# Substitutions in a minibinder against a Chloropicon Rpb4/RPC9 protein

A phenylalanine sits in a loop of this target, flanked by acidic residues, with helices bearing hydrophobic side chains nearby. The target is an RNA polymerase Rpb4/RPC9 core domain-containing protein from Chloropicon, and the binder is a 63-residue miniprotein. All structures and binding outcomes here are computational estimates, and none has been measured.

Target sequence: MANKEGVIDDINDIYESKDFENARMLFISDVEHILNENLNRRKEQEGTNYEFGPVVDKAFSYAKRFSTFNSTNDAQAFREELSNTAQYGFQEHEITLLGNLCPDNLDEAVHLIPSIKQHVAEGVEGAEKIDRAISEVQKHCRQ

Starting binder: MKYLYYAVLLNVLAPVLFSDEELDDEELDEKVDEFVEVFYEDEDEEEIEKIQKRYYKILRRLR

Here is the predicted structure of the unmutated complex.
């Protein structure tokens, strides 16, 4: 039991640790796009009967099921909007998790993305920032 | 500058790998190798090896 709570803390620490230094977080829709481009290139090089191996195929299927954006342009527009520190001040991992998880409201966002609690603690202004961000998420996320 | 995409690791690869039976270190590393070689195919071999080693470390902790 304590290990599961420690694993959750470890995941958050991993995102902010030196193991992820210089790392970028991708939306799941970005993963889908990259794998689709890789598949197309391999089919051009090796023939239209080429198929991914089992691990990559599972990852591609997963990304298709859980993609939240319709295009990389939509994902980029969302990222650029939320990266405006004058309006929001979110960390990169918070932006990515908002786009990947598409929370419906403030309570869900705080539950799913623990670091967002610091923004809520700023009072009414902080809660309004998160509500605006959730509205932006709902504009871009798939139904 | 091309960065390592660790969100791929946690948001896609880990769920995919851990949805099946438990994997020992060698089985896990082989599956990581398969994914990384495809996903990071534009990187040179030295960078791919670095990415693979970081993924081994993190996924073994999460297992």
């Amino acid at each position: 039991m304590a290990n599961k709570e420690g694993v959750i803390d470890d995941i958050n620490d991993i995102y902010e640790s030196k193991d992820f230094e210089n790392a970028r977080m991708l939306f799941i829709s970005d993963v889908e796009h990259i794998l689709n481009e890789n598949l197309n290139r391999r089919k051009e090089q090796e023939g239209t009967n080429y198929e991914f191996g089992p691990v990559v195929d599972k990852a591609f299927s997963y990304a298709k099921r859980f993609s939240t954006f319709n295009s990389t342009n939509d994902a980029q527009a969302f990222r650029e909007e939320l990266s405006n520190t004058a309006q929001y001040g979110f960390q990169e991992h918070e932006i990515t998790l908002l786009g990947n998880l598409c929370p419906d409201n403030l309570d869900e966002a705080v539950h799913l993305i623990p670091s967002i609690k610091q923004h809520v603690a700023e009072g009414v202004e902080g809660a309004e920032k998160i509500d605006r961000a959730i509205s932006e998420v709902q504009k871009h996320c798939r139904q | 500058m091309k960065y390592l995409y660790y969100a791929v690791l946690l948001n896609v690869l880990a769920p995919v790998l851990f949805s099946d039976e438990e994997l020992d270190d060698e089985e896990l590393d082989e599956k990581v190798d398969e994914f990384v070689e495809v996903f990071y195919e534009d990187e040179d071999e030295e960078e791919i090896e670095k990415i693979q080693k970081r993924y081994y470390k993190i996924l073994r902790r999460l297992r």

Each trial makes substitutions in the working design, the best binder so far, and is judged against it.

1. Would R54A be preferred over the working design? No, neither is predicted to bind better. Binder R54, in helix 4, only grazes target D19 and E21, and alanine makes no lasting contact. An arginine near two acids looks useful, but this loose pairing seems to contribute little. The starting binder remains the working design.

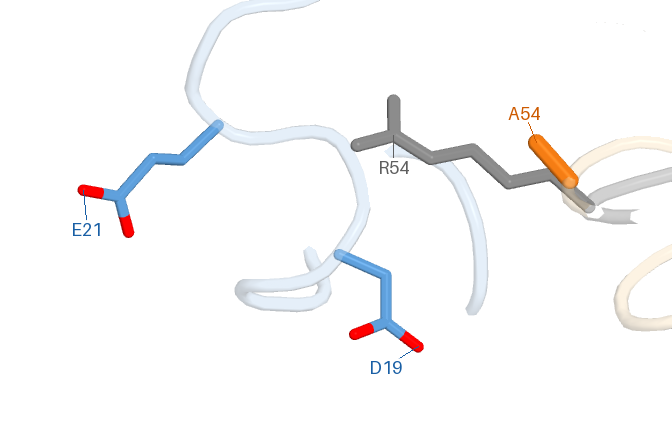
R54A beside target D19 and E21, with the old side chain in gray, the new one in orange and target residues in blue. These views use one predicted model apiece and draw its polar contacts as dashes; the discussion ignores those that don't recur across predictions.

2. What's the verdict on F39N? Unfavorable, with much weaker predicted binding. Binder F39, in helix 3, rests against a hydrophobic patch formed by target L26, V31, I34 and L35. With asparagine, the binder has no reliable placement on the target. A small polar amide is probably a poor cover for so much oily surface.

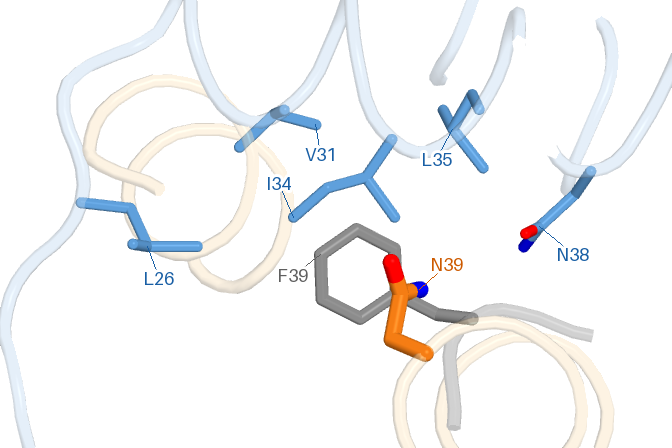
F39N near target L26, V31, I34 and L35.

3. Is L9F+L17I+D42S an improvement? No, it is predicted to be a large step backward. The original side chains sit at the margins: binder L9 brushes target F20, L17 brushes target V55, and D42 brushes target R41. Such light contacts don't explain why the variant's docking becomes uncertain, and no single substitution can be blamed.

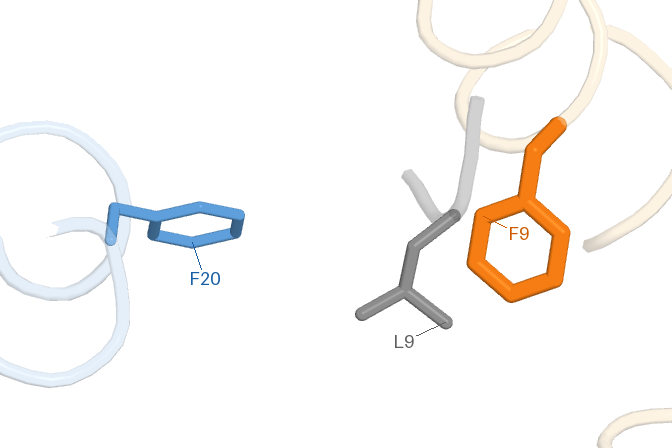
L9F beside target F20.

4. Does F39L gain or lose affinity? It loses a great deal in the prediction, and no convincing complex emerges. Leucine keeps the hydrophobic character that asparagine lacks, yet it also fails to replace the ring. The patch around target L26 and I34 apparently needs phenylalanine's size and flat shape too.

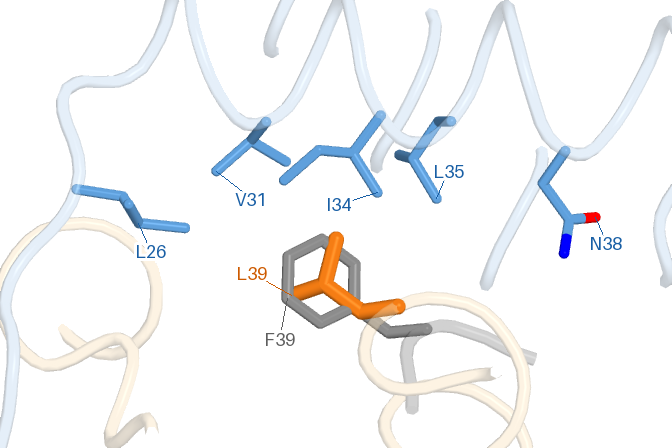
F39L near target L26, V31, I34 and L35.

5. Would Y6T+K31A+E34I be the better choice for engaging the target? No, the working design is predicted to bind far better. Binder Y6 in helix 1 lies against target F20, while K31 and E34 in helix 3 meet target V55. E34 also touches target G53 and hydrogen-bonds to the V55 backbone, which an isoleucine side chain cannot do. The variant has no dependable pose, and any of the three changes could be responsible.

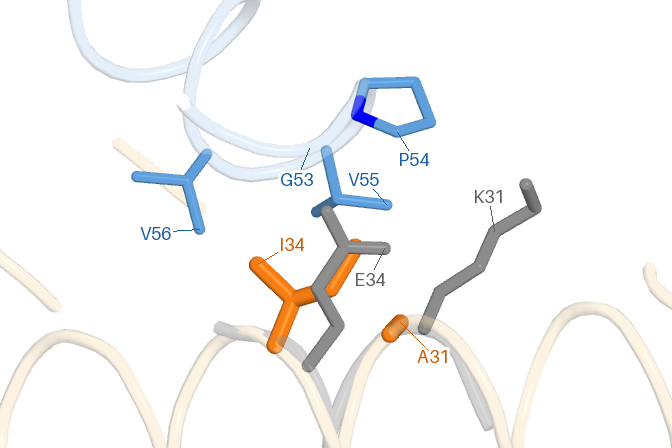
E34I and K31A near target G53, P54, V55 and V56.

6. How does L13Y fare? Poorly, with much weaker computed binding and no clear docking position. Binder L13, in helix 2, makes only glancing contact with target V55, so lost contacts explain little. The larger tyrosine may crowd the interface or disturb the binder's own packing.

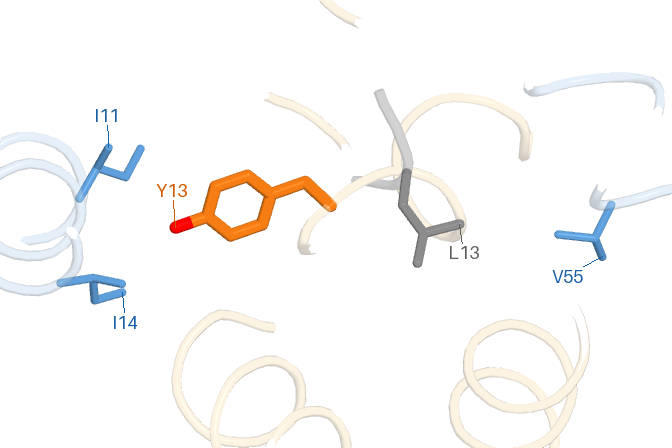
L13Y with target I11, I14 and V55.

7. Does L9Y+F39V+R61V improve on the working design? No, the prediction is far worse, and the binder's placement is unresolved. Binder L9 is only lightly in touch with target F20, as is R61 with target I14 and D19. Given the earlier results at binder position 39, shrinking that ring to valine is the likeliest cause, although this trial doesn't isolate it.

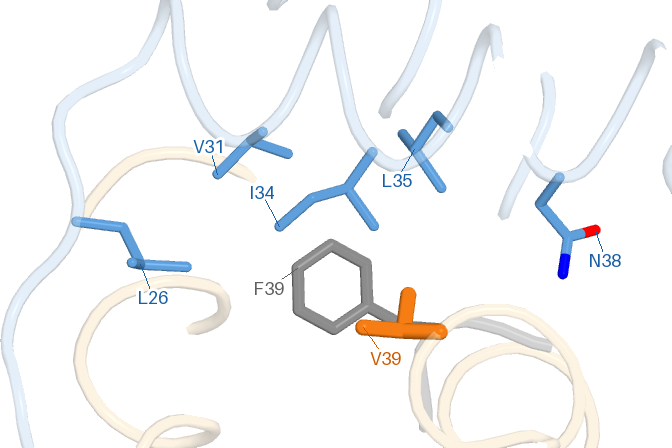
F39V near target L26, V31, I34 and L35.

8. Is affinity gained or lost with V12R? Predicted affinity falls sharply. Binder V12, in helix 2, nestles among target I28, V31, A59 and Y62, and with arginine no credible pose is found. A long, charged side chain probably has neither the room nor a suitable partner in this hydrophobic hollow.

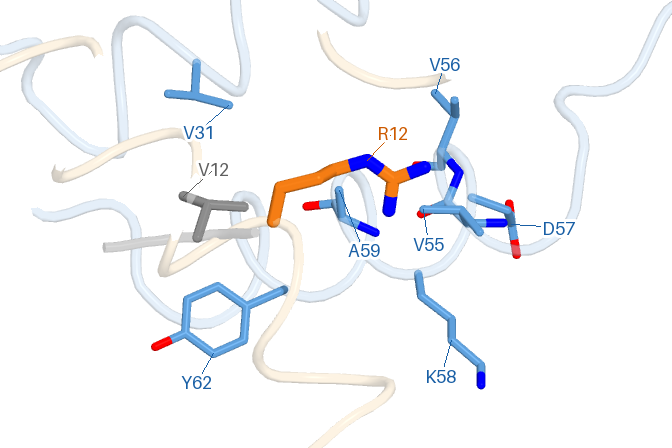
V12R among target residues including V31, K58, A59 and Y62.

9. Would L62W be preferred? No, the two are expected to bind about equally. Binder L62, near the end of helix 4, leans on target I14. Tryptophan keeps that contact and reaches target F20 as well. This edge of the interface has space for a large ring but doesn't appear to reward one, so leucine stays.

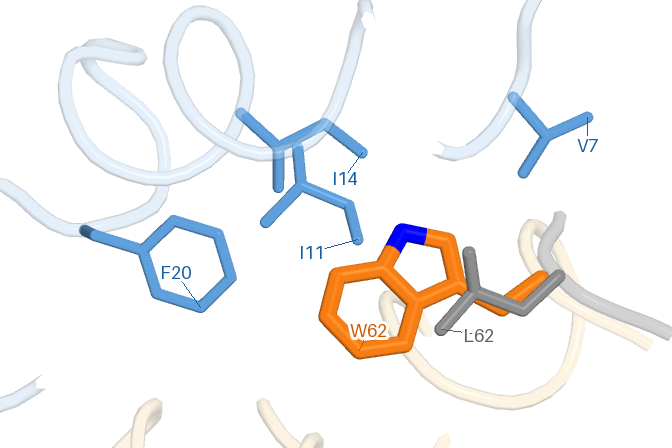
L62W with target V7, I11, I14 and F20.

10. What's the verdict on E34Q? Strongly unfavorable for predicted binding, with no trustworthy pose. Binder E34 hydrogen-bonds to the backbone of target V55, near the start of a helix. Glutamine has almost the same shape but no charge. Exposed backbone NH groups at a helix's start tend to attract a carboxylate, which may be why a neutral amide falls short.

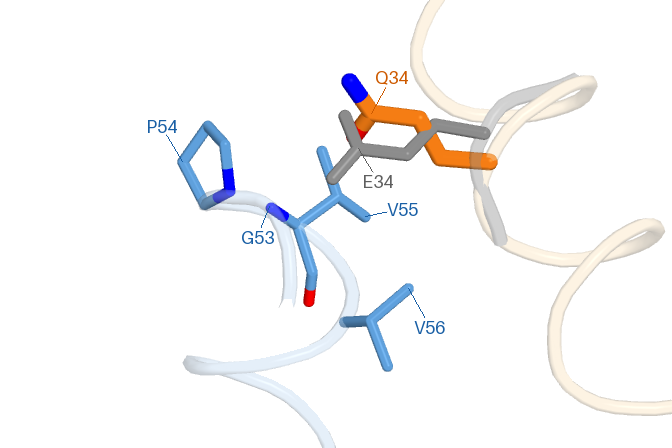
E34Q near target G53, P54, V55 and V56.

11. Is Y6Q+A7G+S19E an improvement? Yes, it is predicted to bind better. Where binder Y6 lay against target F20, Q6 meets Y15, F20 and A23 and hydrogen-bonds to the Y15 backbone. Its own main chain also pairs with that of target R24. Binder G7 gives up alanine's packing against target M25, and position 19 has no stable target contact before or after. Glycine's flexibility may help Q6 settle against the target loop, but the credit belongs to the set. All three are carried into the working design.

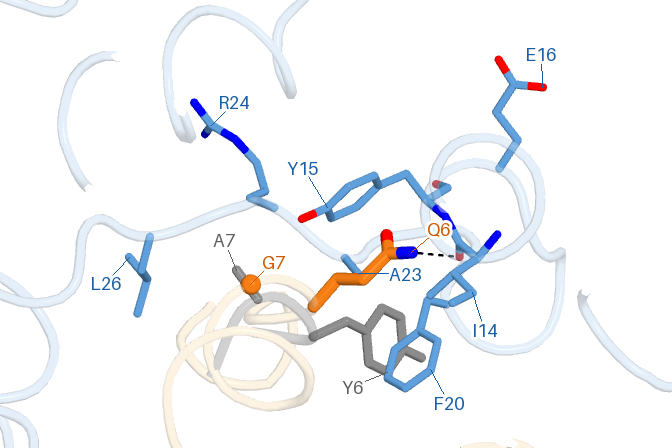
Y6Q and A7G with target residues including Y15, F20, A23 and R24.

12. Does L10D+R61N+L62Y gain or lose affinity? Neither, as predicted affinity is roughly conserved. Binder L10, in helix 2, rests on target I14 and Y15, whereas aspartate only skims Y15. Binder positions 61 and 62 lose their faint contacts with target D19 and I14, respectively. This flank seems forgiving, even of an added charge, and the working design is unchanged.

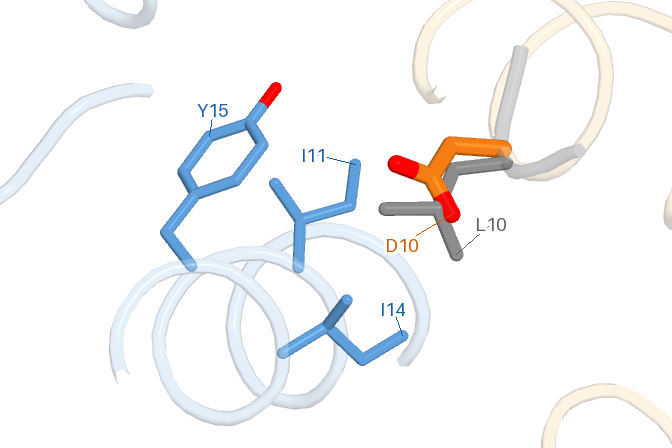
L10D beside target I11, I14 and Y15.

13. Would G7A+P15S+E34P be favored over the working design? No, its modelled binding is far weaker and its pose uncertain. The variant restores alanine at binder position 7, removes the proline that lies against target Y62, and takes away the E34 hydrogen bonds to the backbone of target V55 and V56. Losing that carboxylate is a plausible cause, given E34Q, and proline could also distort helix 3. The effects cannot be separated here.

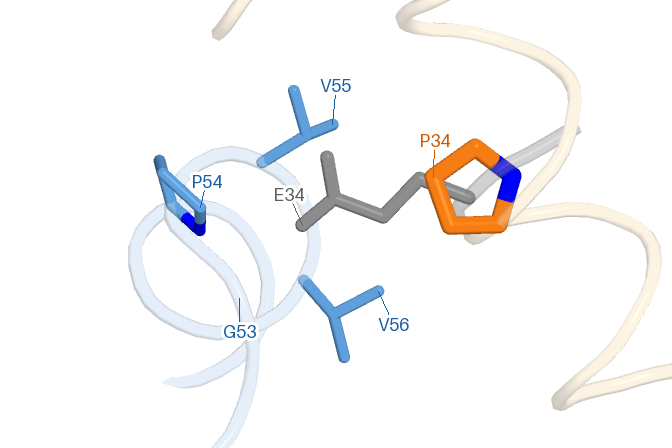
E34P near target G53, P54, V55 and V56.

14. What's the verdict on L9A? Favorable, with stronger predicted binding. In the working design, binder L9 sits in a loop against target F20, but the alanine contacts target V31 instead. Binder V8 takes over at F20 and forms main-chain hydrogen bonds with target R24 and L26. In exchange, binder Y5 leaves target L26, and Q6 stops packing against target Y15 and F20. The smaller side chain seems to let the binder's loop pair with the target's, much as two strands would. L9A joins the working design.

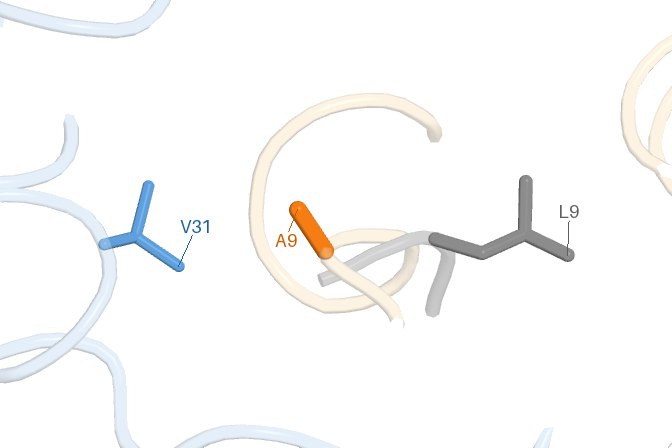
L9A beside target V31.

15. Is L4Y+V8G+N11L a step forward? No, it is predicted to be on par. Binder position 4 stays clear of the target. Binder G8 keeps the main-chain bond to target L26 but loses the one to R24, along with the F20 contact. Binder N11 touches target M25 and hydrogen-bonds to the L26 backbone, while leucine meets target N100 instead. A new bond from the binder's G7 backbone to target Y15 may offset some losses. None of the three is kept.

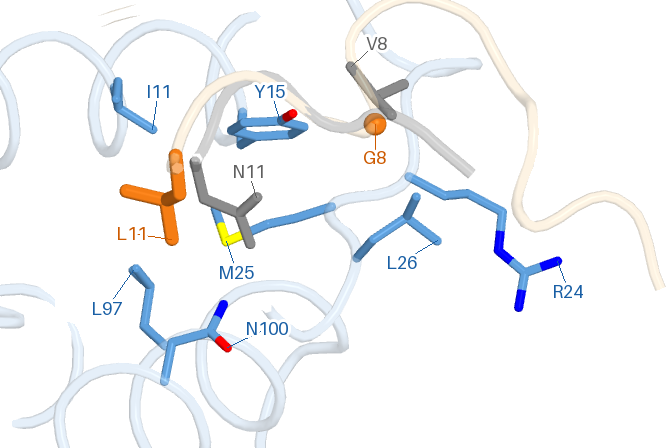
N11L and V8G with target residues including R24, M25, L26 and N100.

16. Does affinity rise or fall with V8G+N11L+I58V? Neither, according to the prediction. Binder G8 again retains only its bond to target L26, and L11 now lies against target I28 and N100. In helix 4, binder V58 keeps isoleucine's contact with target F20 and adds I14. Hydrophobic packing may be standing in for lost hydrogen bonds, and the working design stays as it is.

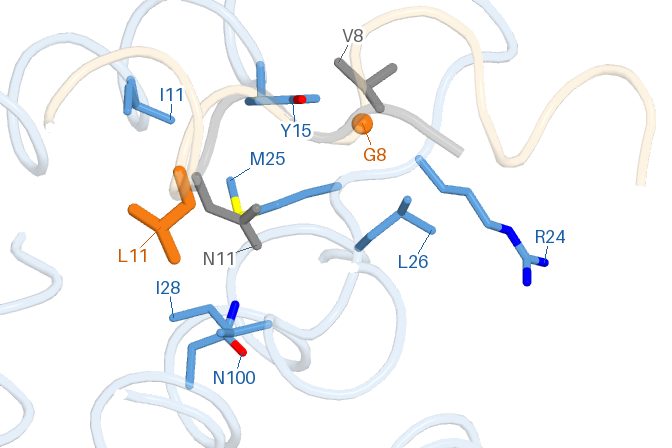
N11L and V8G with target residues including M25, L26, I28 and N100.

17. Would V8G alone be preferred? No, computed binding is about the same, so valine remains. Glycine loses the contact with target F20, and neither binder position 6 nor 8 pairs with target R24 any longer. Binder V16 picks up target A59. The main-chain bond to target L26 survives in all three glycine variants, suggesting that it may matter more than the valine side chain.

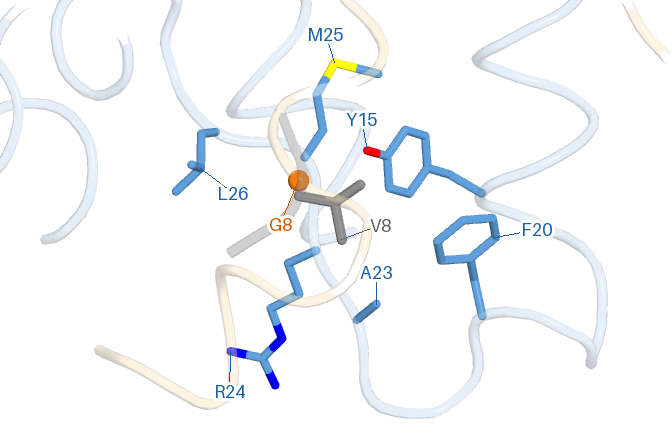
V8G with target residues including F20, R24, M25 and L26.

18. How does F35A fare? Its predicted binding is much weaker, with no well-defined placement. Binder F35, in helix 3, rests on target A59. A large ring can fill the space over such a small residue, and alanine would probably leave a gap. The ring may also support the binder's own fold.

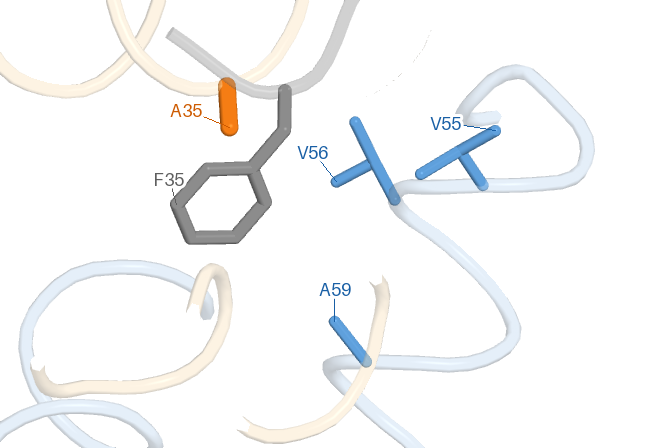
F35A near target V55, V56 and A59.

19. Is Q6W+G7W+V16Q an improvement? No, it is a large predicted setback, and the binder shifts on the target. Binder W6 meets target I14 instead of pairing with R24, while W7 only grazes target L26, I28 and N100. Binder Q16 keeps valine's contact with target K58 but loses Y62. Binder V8 also loses target F20 and both main-chain bonds. Two bulky rings may pry the paired loops apart, though the change at position 16 could contribute.

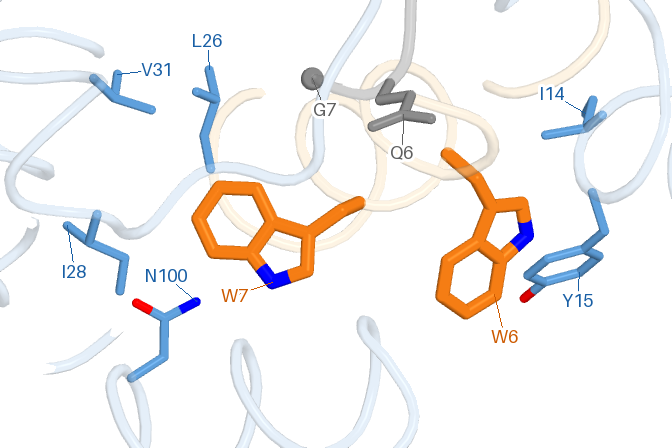
G7W and Q6W with target residues including I14, L26, I28 and N100.

The best design overall carries Y6Q+A7G+L9A+S19E. It is predicted to bind far better than the starting binder, and its interface is modelled with confidence.

Final binder: MKYLYQGVALNVLAPVLFEDEELDDEELDEKVDEFVEVFYEDEDEEEIEKIQKRYYKILRRLR

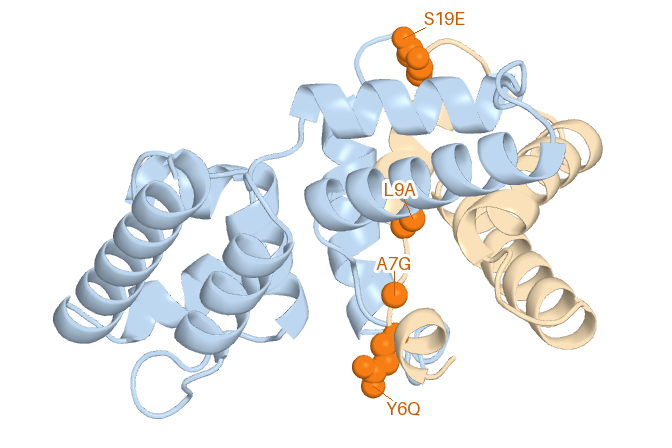
The final complex, with the target in pale blue, the binder in pale orange and side chains that differ from the start as orange spheres.

The predictions favor a binder that covers this target's hydrophobic surface with closely fitting side chains. That means phenylalanine at binder position 39 over target L26, V31, I34 and L35, another at 35 over target A59, and a compact valine at 12 between target I28 and Y62. They also favor glutamate at binder position 34, facing the backbone of target V55 and V56.

Along the target loop from F20 to L26, the models prefer a slim binder segment that can pair main chain to main chain, with alanine at position 9 and, as part of a set, glutamine at 6 and glycine at 7. Binder positions 8, 10, 11, 54, 58, 61 and 62 appear more tolerant. The changes to avoid are smaller residues at binder positions 35 and 39, loss of the charge at 34, arginine at 12, tyrosine at 13 and, less certainly, bulky rings at 6 and 7 together or at 9.